# Nanobody mutations at a strand surface of a Comamonadaceae excisionase

This site on an excisionase from Comamonadaceae poses a mixed chemical problem. Its strands present aromatic and aliphatic side chains next to polar backbone groups, with loops and basic residues nearby. A binder has to cover the greasy parts without stripping water from polar groups and leaving them unpaired. All structures and outcomes here are computed predictions, untested by experiment.

Target sequence: MRDRATHQATVVTHENPAAASAPEWVLASKYEELTGVTRETVKQRKKTGTWKIGQQVAVVSRRLYVNIKAADQWIKDQSSKHHPA

Starting nanobody (VHH): QVQLVESGGGLVQPGGSLRLSCAASGFTFRNNFMTWVRQAPGKGPEWIAVIAPISATHRTDSTKGRFTISRDNAKNTLYLQMTSLKPEDTALYYCAKVNISTKENGFDYRGPGTQVTVSS

A model of the two together, with the target as the first chain:
Amino acid sequence: MRDRATHQATVVTHENPAAASAPEWVLASKYEELTGVTRETVKQRKKTGTWKIGQQVAVVSRRLYVNIKAADQWIKDQSSKHHPA
Amino acid sequence: QVQLVESGGGLVQPGGSLRLSCAASGFTFRNNFMTWVRQAPGKGPEWIAVIAPISATHRTDSTKGRFTISRDNAKNTLYLQMTSLKPEDTALYYCAKVNISTKENGFDYRGPGTQVTVSS
């Protein structure tokens, strides 16, 4: 099992988001493949404003994209309400 | 300073091919959605194709698969390969950096364009 692309796509969503130059935006369907978060969940987060257009999500040419780095940051913020310290 | 500079246009006969290039500078090209747009005289702008930051290739329905958008992130260059050109393809072609801050996508920046003229 090569951890280069697959491992980076699967694992990197949590910590060191593209410290250098990794791609930031993937289709919501690809995000589901990488993380298990369903495309429908992504749509709901966009619709409710939980994920903001231009931050965690983008709609371009009627396609839904997720910013992996921003989504990971949001997840970290949700798991730690005392994060500001 | 953001710059987008198109090249590769010109006069070509029907059935011919052209490859347009767009050299980008002044922003992190690989992190941005890019598009080619054409504008024929007396018509509004027509989005031909949009390409995501990851080097995905897309085609538009209006060209029936004759045009292919691609990018080379190492060279900060966007491409449009046009084949089977028709007189209806005559237009000013320009590249643009897509604004993704809202779902109504406009352009943050666009180039001056390169003229494509398809004529016998």

Numbering runs sequentially along each chain and follows no antibody scheme. Each round tests one mutation against the parent, meaning the best design so far.

## Round 1: F33Y

Phe33 in the binder's CDR1 sits against target Trp25, Val60 and Tyr65. The predicted affinity of F33Y is a steep decline from the parent's, so Phe33 stays. The variant cannot be placed on the target with confidence. Tyrosine adds only a hydroxyl, which suggests that this patch has little spare room or no partner for a polar group.

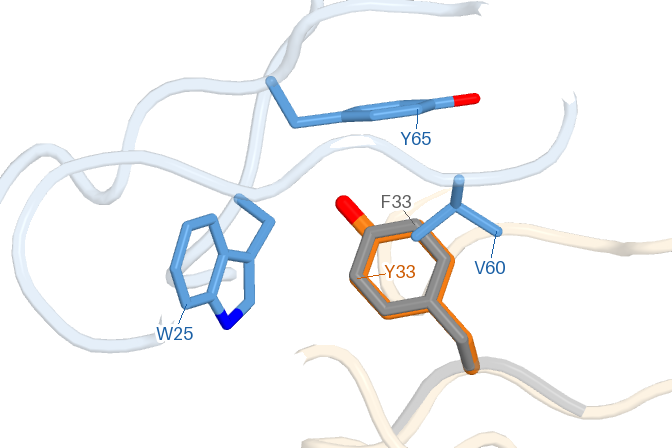
F33Y is laid onto the parent's pose, with the old side chain gray, the new one orange, and target Trp25, Val60 and Tyr65 blue. In every panel, a dashed line is a polar contact in that particular model; the text follows the consensus of the predictions, so the two can differ.

## Round 2: H58N

The binder's His58, in CDR2, has no consistent target contact in the starting pose. Should the binder carry H58N, its affinity is expected to hold about steady, and the parent is retained. Asparagine only grazes target Tyr65, so there is probably little gained or lost.

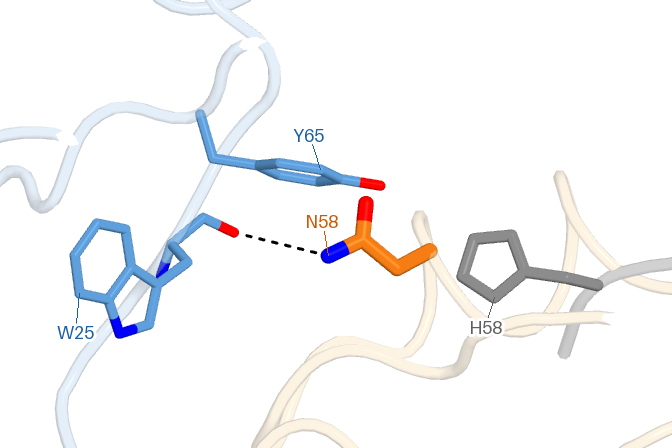
H58N is shown near target Trp25 and Tyr65, with the parent laid onto the new pose.

## Round 3: K103E

Lys103 in the binder's CDR3 rests on target Val59. The K103E variant is predicted to bind more strongly, and it becomes the parent. The pose shifts, and Glu103 lies against target Lys46, Ile53 and Val59, forming a salt bridge with Lys46. A charge reversal does two things at once: the gain could come from the new attraction or from removing a positive charge near a target lysine.

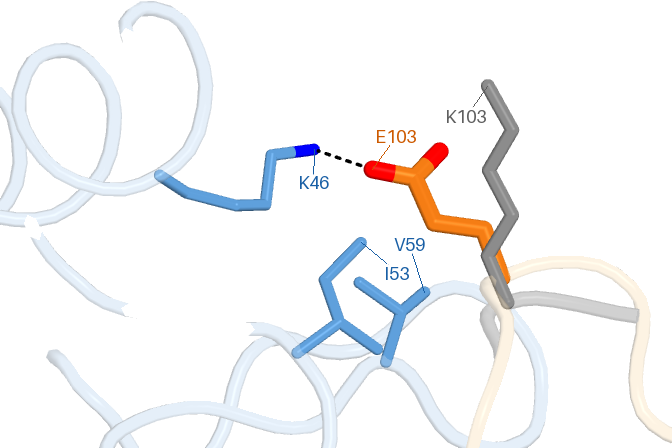
K103E is shown with target Lys46, Ile53 and Val59.

## Round 4: N31W

The binder's Asn31, in CDR1, contacts target Pro23. In the presence of N31W, modelled binding appears diminished, and the mutation is dropped. Tryptophan still meets Pro23, but the pose moves and binder Arg30 loses target Ala22. The larger ring may fit only by displacing its neighbours.

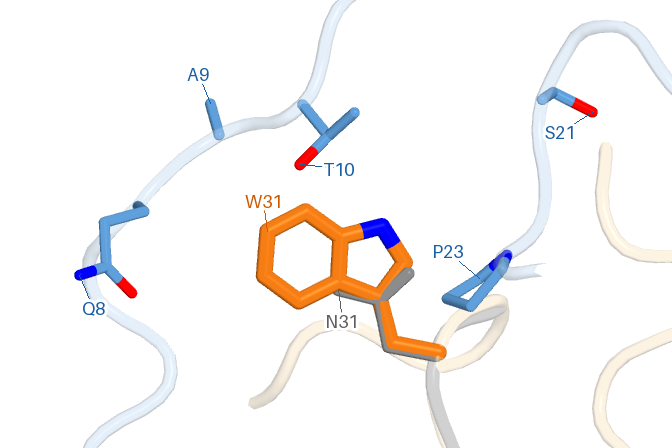
N31W is shown with target Gln8, Ala9, Thr10, Ser21 and Pro23, with the parent laid onto the new pose.

## Round 5: I54G

Ile54 in the binder's CDR2 leans on Ala22 in a target loop. I54G makes predicted binding stronger and is carried forward. Glycine only brushes target Ala22 and Pro23, so added packing at this position is not the explanation. Removing a branched side chain, or freeing the backbone, may let CDR2 settle more comfortably.

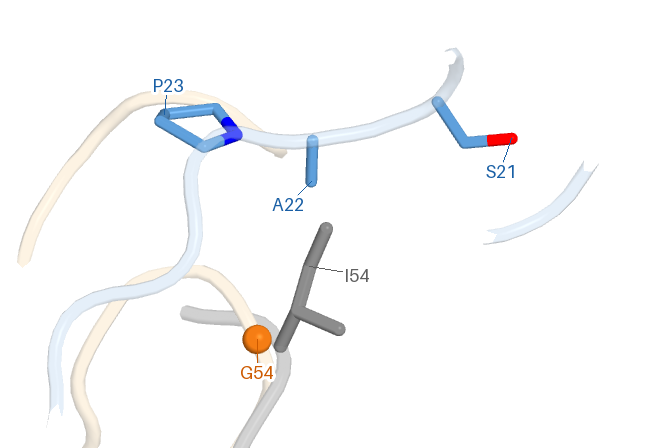
I54G is shown with target Ser21, Ala22 and Pro23.

## Round 6: T102W

The binder's Thr102, in CDR3, lightly touches target Ile53 and Val59. For T102W, the affinity prediction is a large drop, and the parent stands. Tryptophan only skims Ile53. Binder Val98 gains contact with target Val60, but binder Glu103 loses its packing against Lys46 and Val59, and binder Asn105 loses its hydrogen bond to the target's Ser61 backbone. The bulk seems to unseat CDR3.

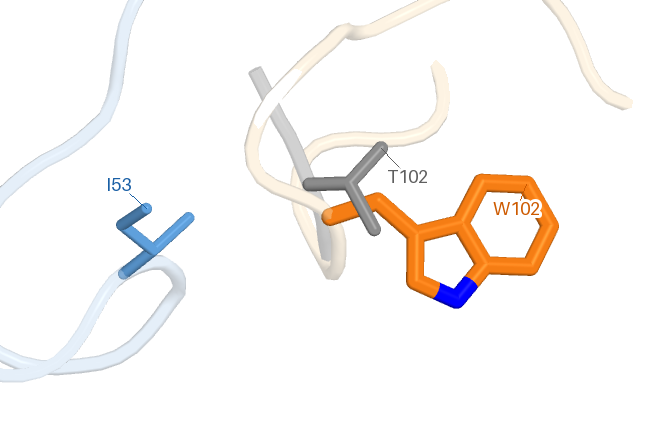
T102W is shown beside target Ile53.

## Round 7: R30K

Arg30 in the binder's CDR1 lies against target Ala22. If the binder carries R30K, its computed affinity stays about level, so arginine remains. Lysine makes the same contact, suggesting that the guanidinium group contributes nothing special.

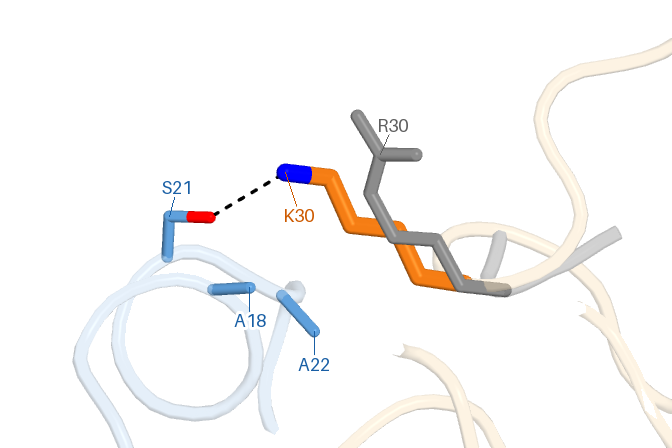
R30K is shown with target Ala18, Ser21 and Ala22.

## Round 8: N105Y

The binder's Asn105, in CDR3, hydrogen bonds to the backbone of target Val59 and Ser61. The N105Y variant is predicted to bind far less strongly than the parent and is set aside. Tyrosine rests on Ser61 without either bond. Binder Glu103 also loses its packing against target Lys46 and Val59, although binder Val98 picks up target Val60. Nonpolar contact apparently cannot replace a small amide that pairs with the backbone.

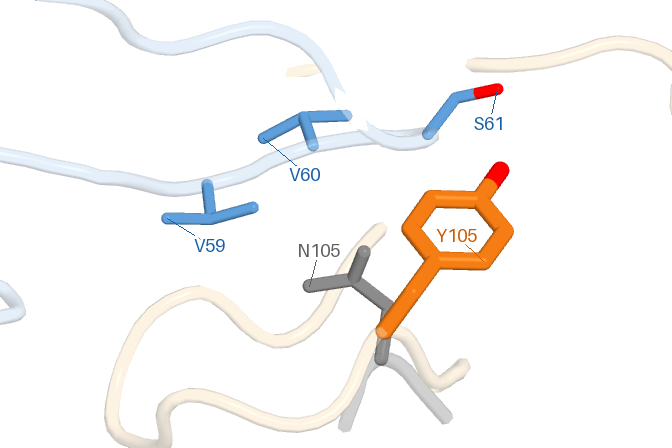
N105Y is shown with target Val59, Val60 and Ser61.

## Round 9: T57M

Thr57 in the binder's CDR2 makes glancing contact with target Leu27 and Tyr65. With T57M present, predicted binding appears weaker, so threonine is kept. Methionine finds no lasting contact. Such light contacts explain little, though threonine's branched shape may help support the local backbone.

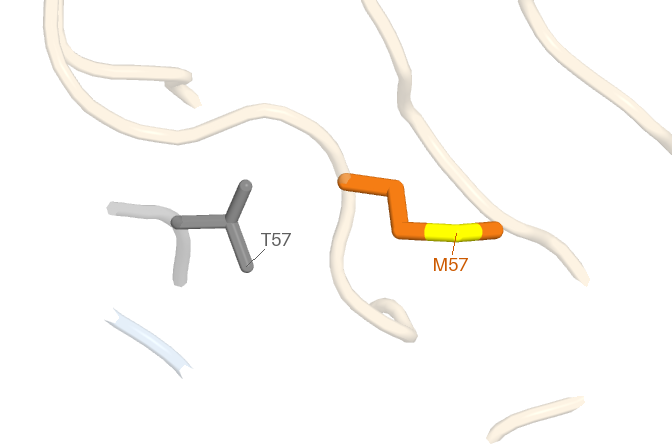
T57M is shown with the parent laid onto the new pose and no target residue close enough to draw.

## Round 10: H58Y

In the current parent, binder His58 lies against target Arg63 and Tyr65, and hydrogen bonds to Tyr65 and the Val60 backbone. H58Y makes modelled binding much weaker and is not kept. The pose shifts, and of those contacts tyrosine retains only Arg63. Its longer ring probably cannot reproduce histidine's bonding geometry. The tolerated asparagine of round 2 is smaller, and that comparison uses a parent in which His58 is not engaged.

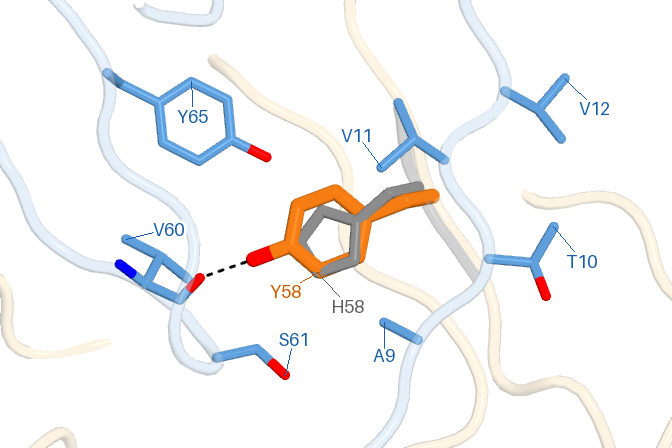
H58Y is shown with target Ala9, Thr10, Val11, Val12, Val60, Ser61 and Tyr65, with the parent laid onto the new pose.

## Round 11: S55D

Ser55 in the binder's CDR2 has no stable contact with the target. The predicted affinity of S55D is an improvement, and this variant becomes the parent. Aspartate has no stable contact either, so the contacts do not explain the gain. Longer-range electrostatics or an effect on loop shape are possibilities.

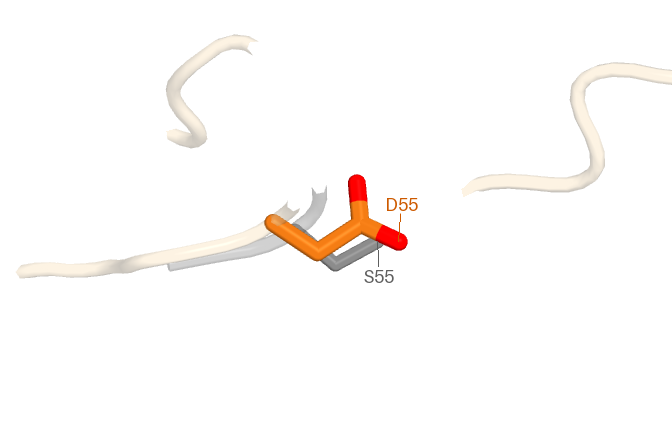
S55D is shown with the parent laid onto the new pose and no target residue within drawing distance.

## Round 12: F33I

Binder Phe33 still nestles among target Trp25, Val60 and Tyr65. Should the binder carry F33I, its affinity is expected to fall sharply, so the parent is unchanged. No reliable pose emerges. Taken with F33Y, this suggests that neither hydrophobicity nor aromaticity alone is enough, and that the patch suits phenylalanine's flat, unsubstituted ring.

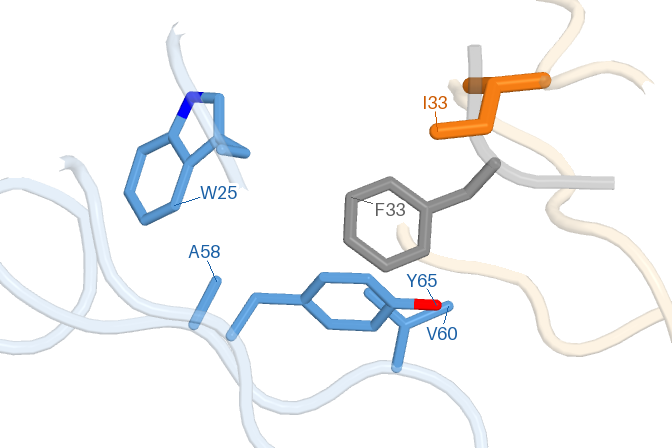
F33I is shown with target Trp25, Ala58, Val60 and Tyr65.

## Round 13: R30E

Binder Arg30, still against target Ala22, now has its charge reversed. The R30E variant is predicted to bind about as strongly as the parent and is not adopted. Glutamate holds no steady contact, so neither the positive charge nor the touch on Ala22 seems to matter much.

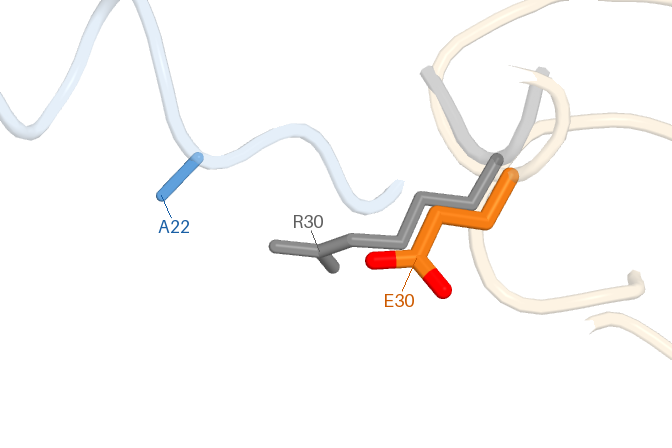
R30E is shown beside target Ala22.

## Round 14: E103S

Binder Glu103 contacts target Ile53 and Val59, and both lies against Lys46 and forms a salt bridge with it. In the presence of E103S, computed binding appears essentially unaffected, and glutamate stays. Serine keeps only the Val59 contact. The salt bridge therefore looks dispensable, and the gain in round 3 may owe more to removing lysine. Exposed ion pairs often barely repay the cost of shedding water.

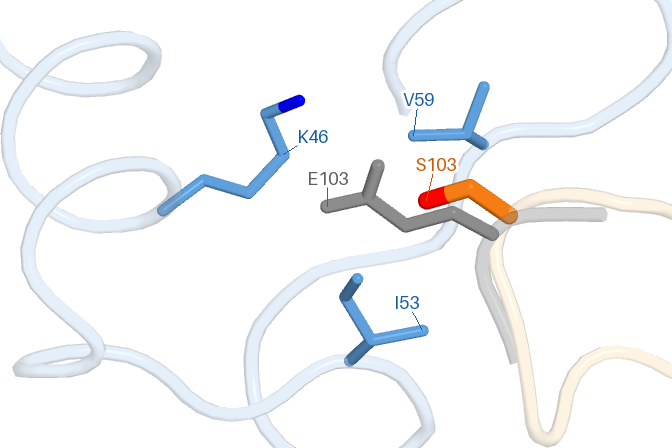
E103S is shown with target Lys46, Ile53 and Val59.

## Round 15: F107I

Phe107 in the binder's CDR3 does not consistently touch the target. F107I makes predicted binding little different, and the parent is retained. Isoleucine also stays out of the interface, and presumably serves any structural role about equally well.

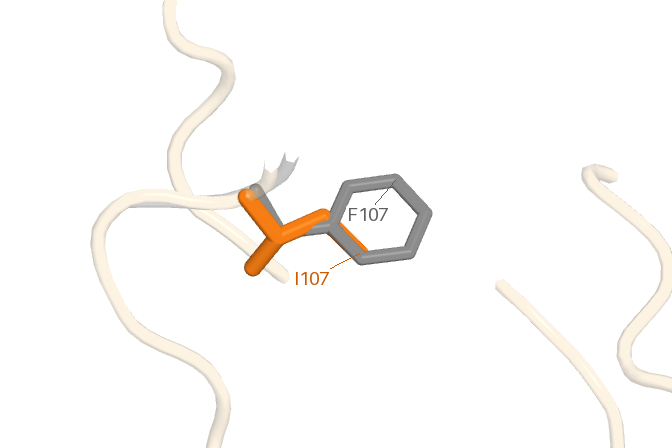
F107I is shown with no target residue near enough to draw.

## Round 16: H58Y

This mutation returns in a parent that carries S55D, where binder His58 contacts target Arg63 and Tyr65 and hydrogen bonds to Tyr65. The affinity prediction for H58Y is a large decline, so histidine remains. Tyrosine again keeps only Arg63. Seeing this in both backgrounds supports the inference that losing the Tyr65 interaction is costly.

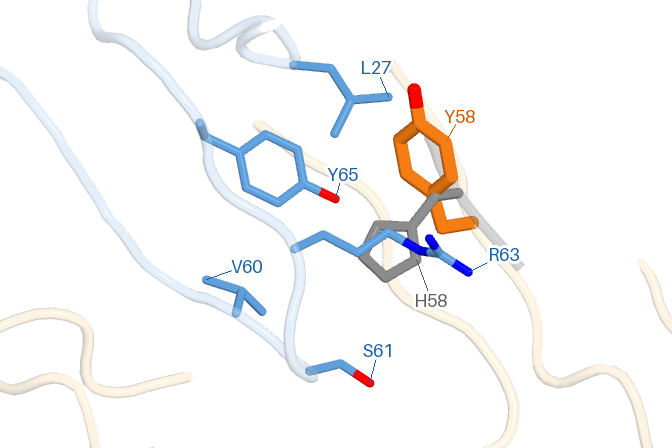
H58Y is shown with target Leu27, Val60, Ser61, Arg63 and Tyr65.

## Round 17: V98M

Val98 in the binder's CDR3 just reaches target Val60. If the binder carries V98M, its predicted affinity falls a long way, and the mutation is discarded. There is no trustworthy pose to inspect. The longer side chain may crowd the area around Val60 or disturb the base of CDR3, since a light contact need not mean free space.

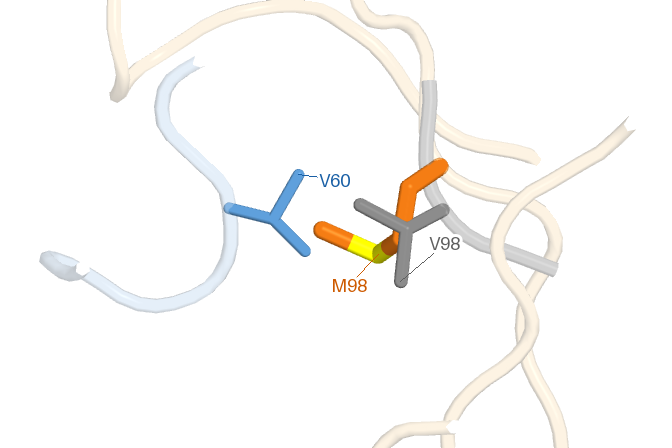
V98M is shown beside target Val60.

## Round 18: T102S

Binder Thr102 grazes target Ile53 and Val59. The T102S variant is modelled as binding about as well as the parent, which stays in place. Serine preserves both light contacts. Set beside T102W, this suggests that small size matters here while threonine's methyl group does not.

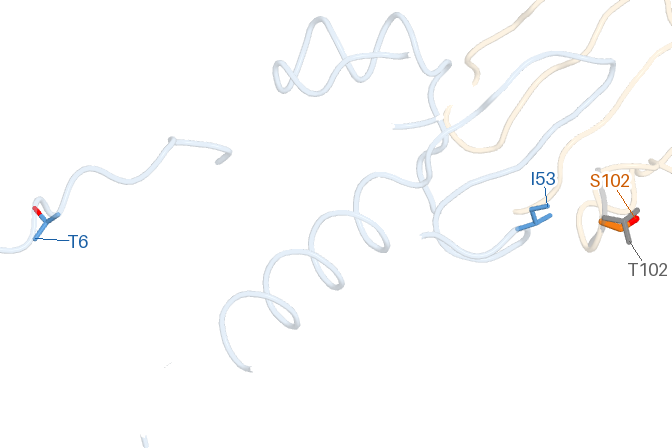
T102S is shown with target Thr6 and Ile53.

## Round 19: E103Y

Binder Glu103 sits against target Lys46, Ile53 and Val59, with its salt bridge to Lys46. With E103Y present, predicted binding appears reduced, so glutamate is kept. Tyrosine touches Lys46 and Ile53 but loses Val59 and the salt bridge, while binder Asn31 loses target Pro23. Because serine manages without the bridge, bulk and the lost packing are the likelier causes.

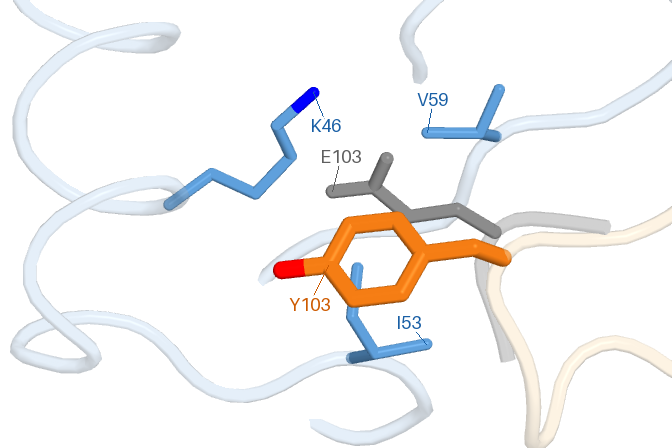
E103Y is shown with target Lys46, Ile53 and Val59.

## The best design and what the target wants

The best design in the series carries I54G, S55D and K103E. It is predicted to bind far better than the start, and its interface is modelled with confidence.

Final sequence: QVQLVESGGGLVQPGGSLRLSCAASGFTFRNNFMTWVRQAPGKGPEWIAVIAPGDATHRTDSTKGRFTISRDNAKNTLYLQMTSLKPEDTALYYCAKVNISTEENGFDYRGPGTQVTVSS

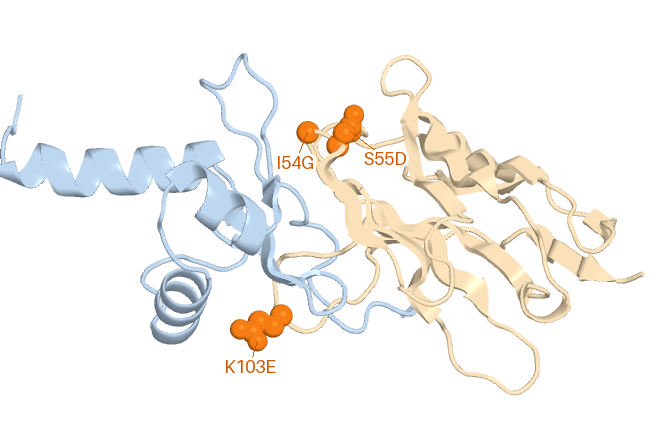
The final complex is shown with the target pale blue, the binder pale orange, and side chains that differ from the start as orange spheres.

The predictions favor a closely fitted cover for target Trp25, Val60 and Tyr65, centred on phenylalanine at binder position 33. Binder Val50, Ala52, Pro53 and Ile100 add packing, Pro53 shares a backbone hydrogen bond with target Trp25, and framework Trp47 meets target Ser61, though none of these binder positions is varied here. For polar contacts, the predictions favor binder Asn105 against the backbone of target Val59 and Ser61, and binder His58 against target Arg63 and Tyr65.

Elsewhere on the binder, they favor glycine at 54, aspartate at 55, threonine over methionine at 57, and small side chains at 98 and 102. Position 103, facing target Lys46, does best with glutamate or serine, while 30 and 107 tolerate the substitutions tried.

The predictions argue against lysine at 103, against replacing Phe33 with even a close relative, and against extra bulk at 31, 57, 58, 98, 102, 103 or 105. On this surface, they reward shape and hydrogen bond geometry over larger side chains.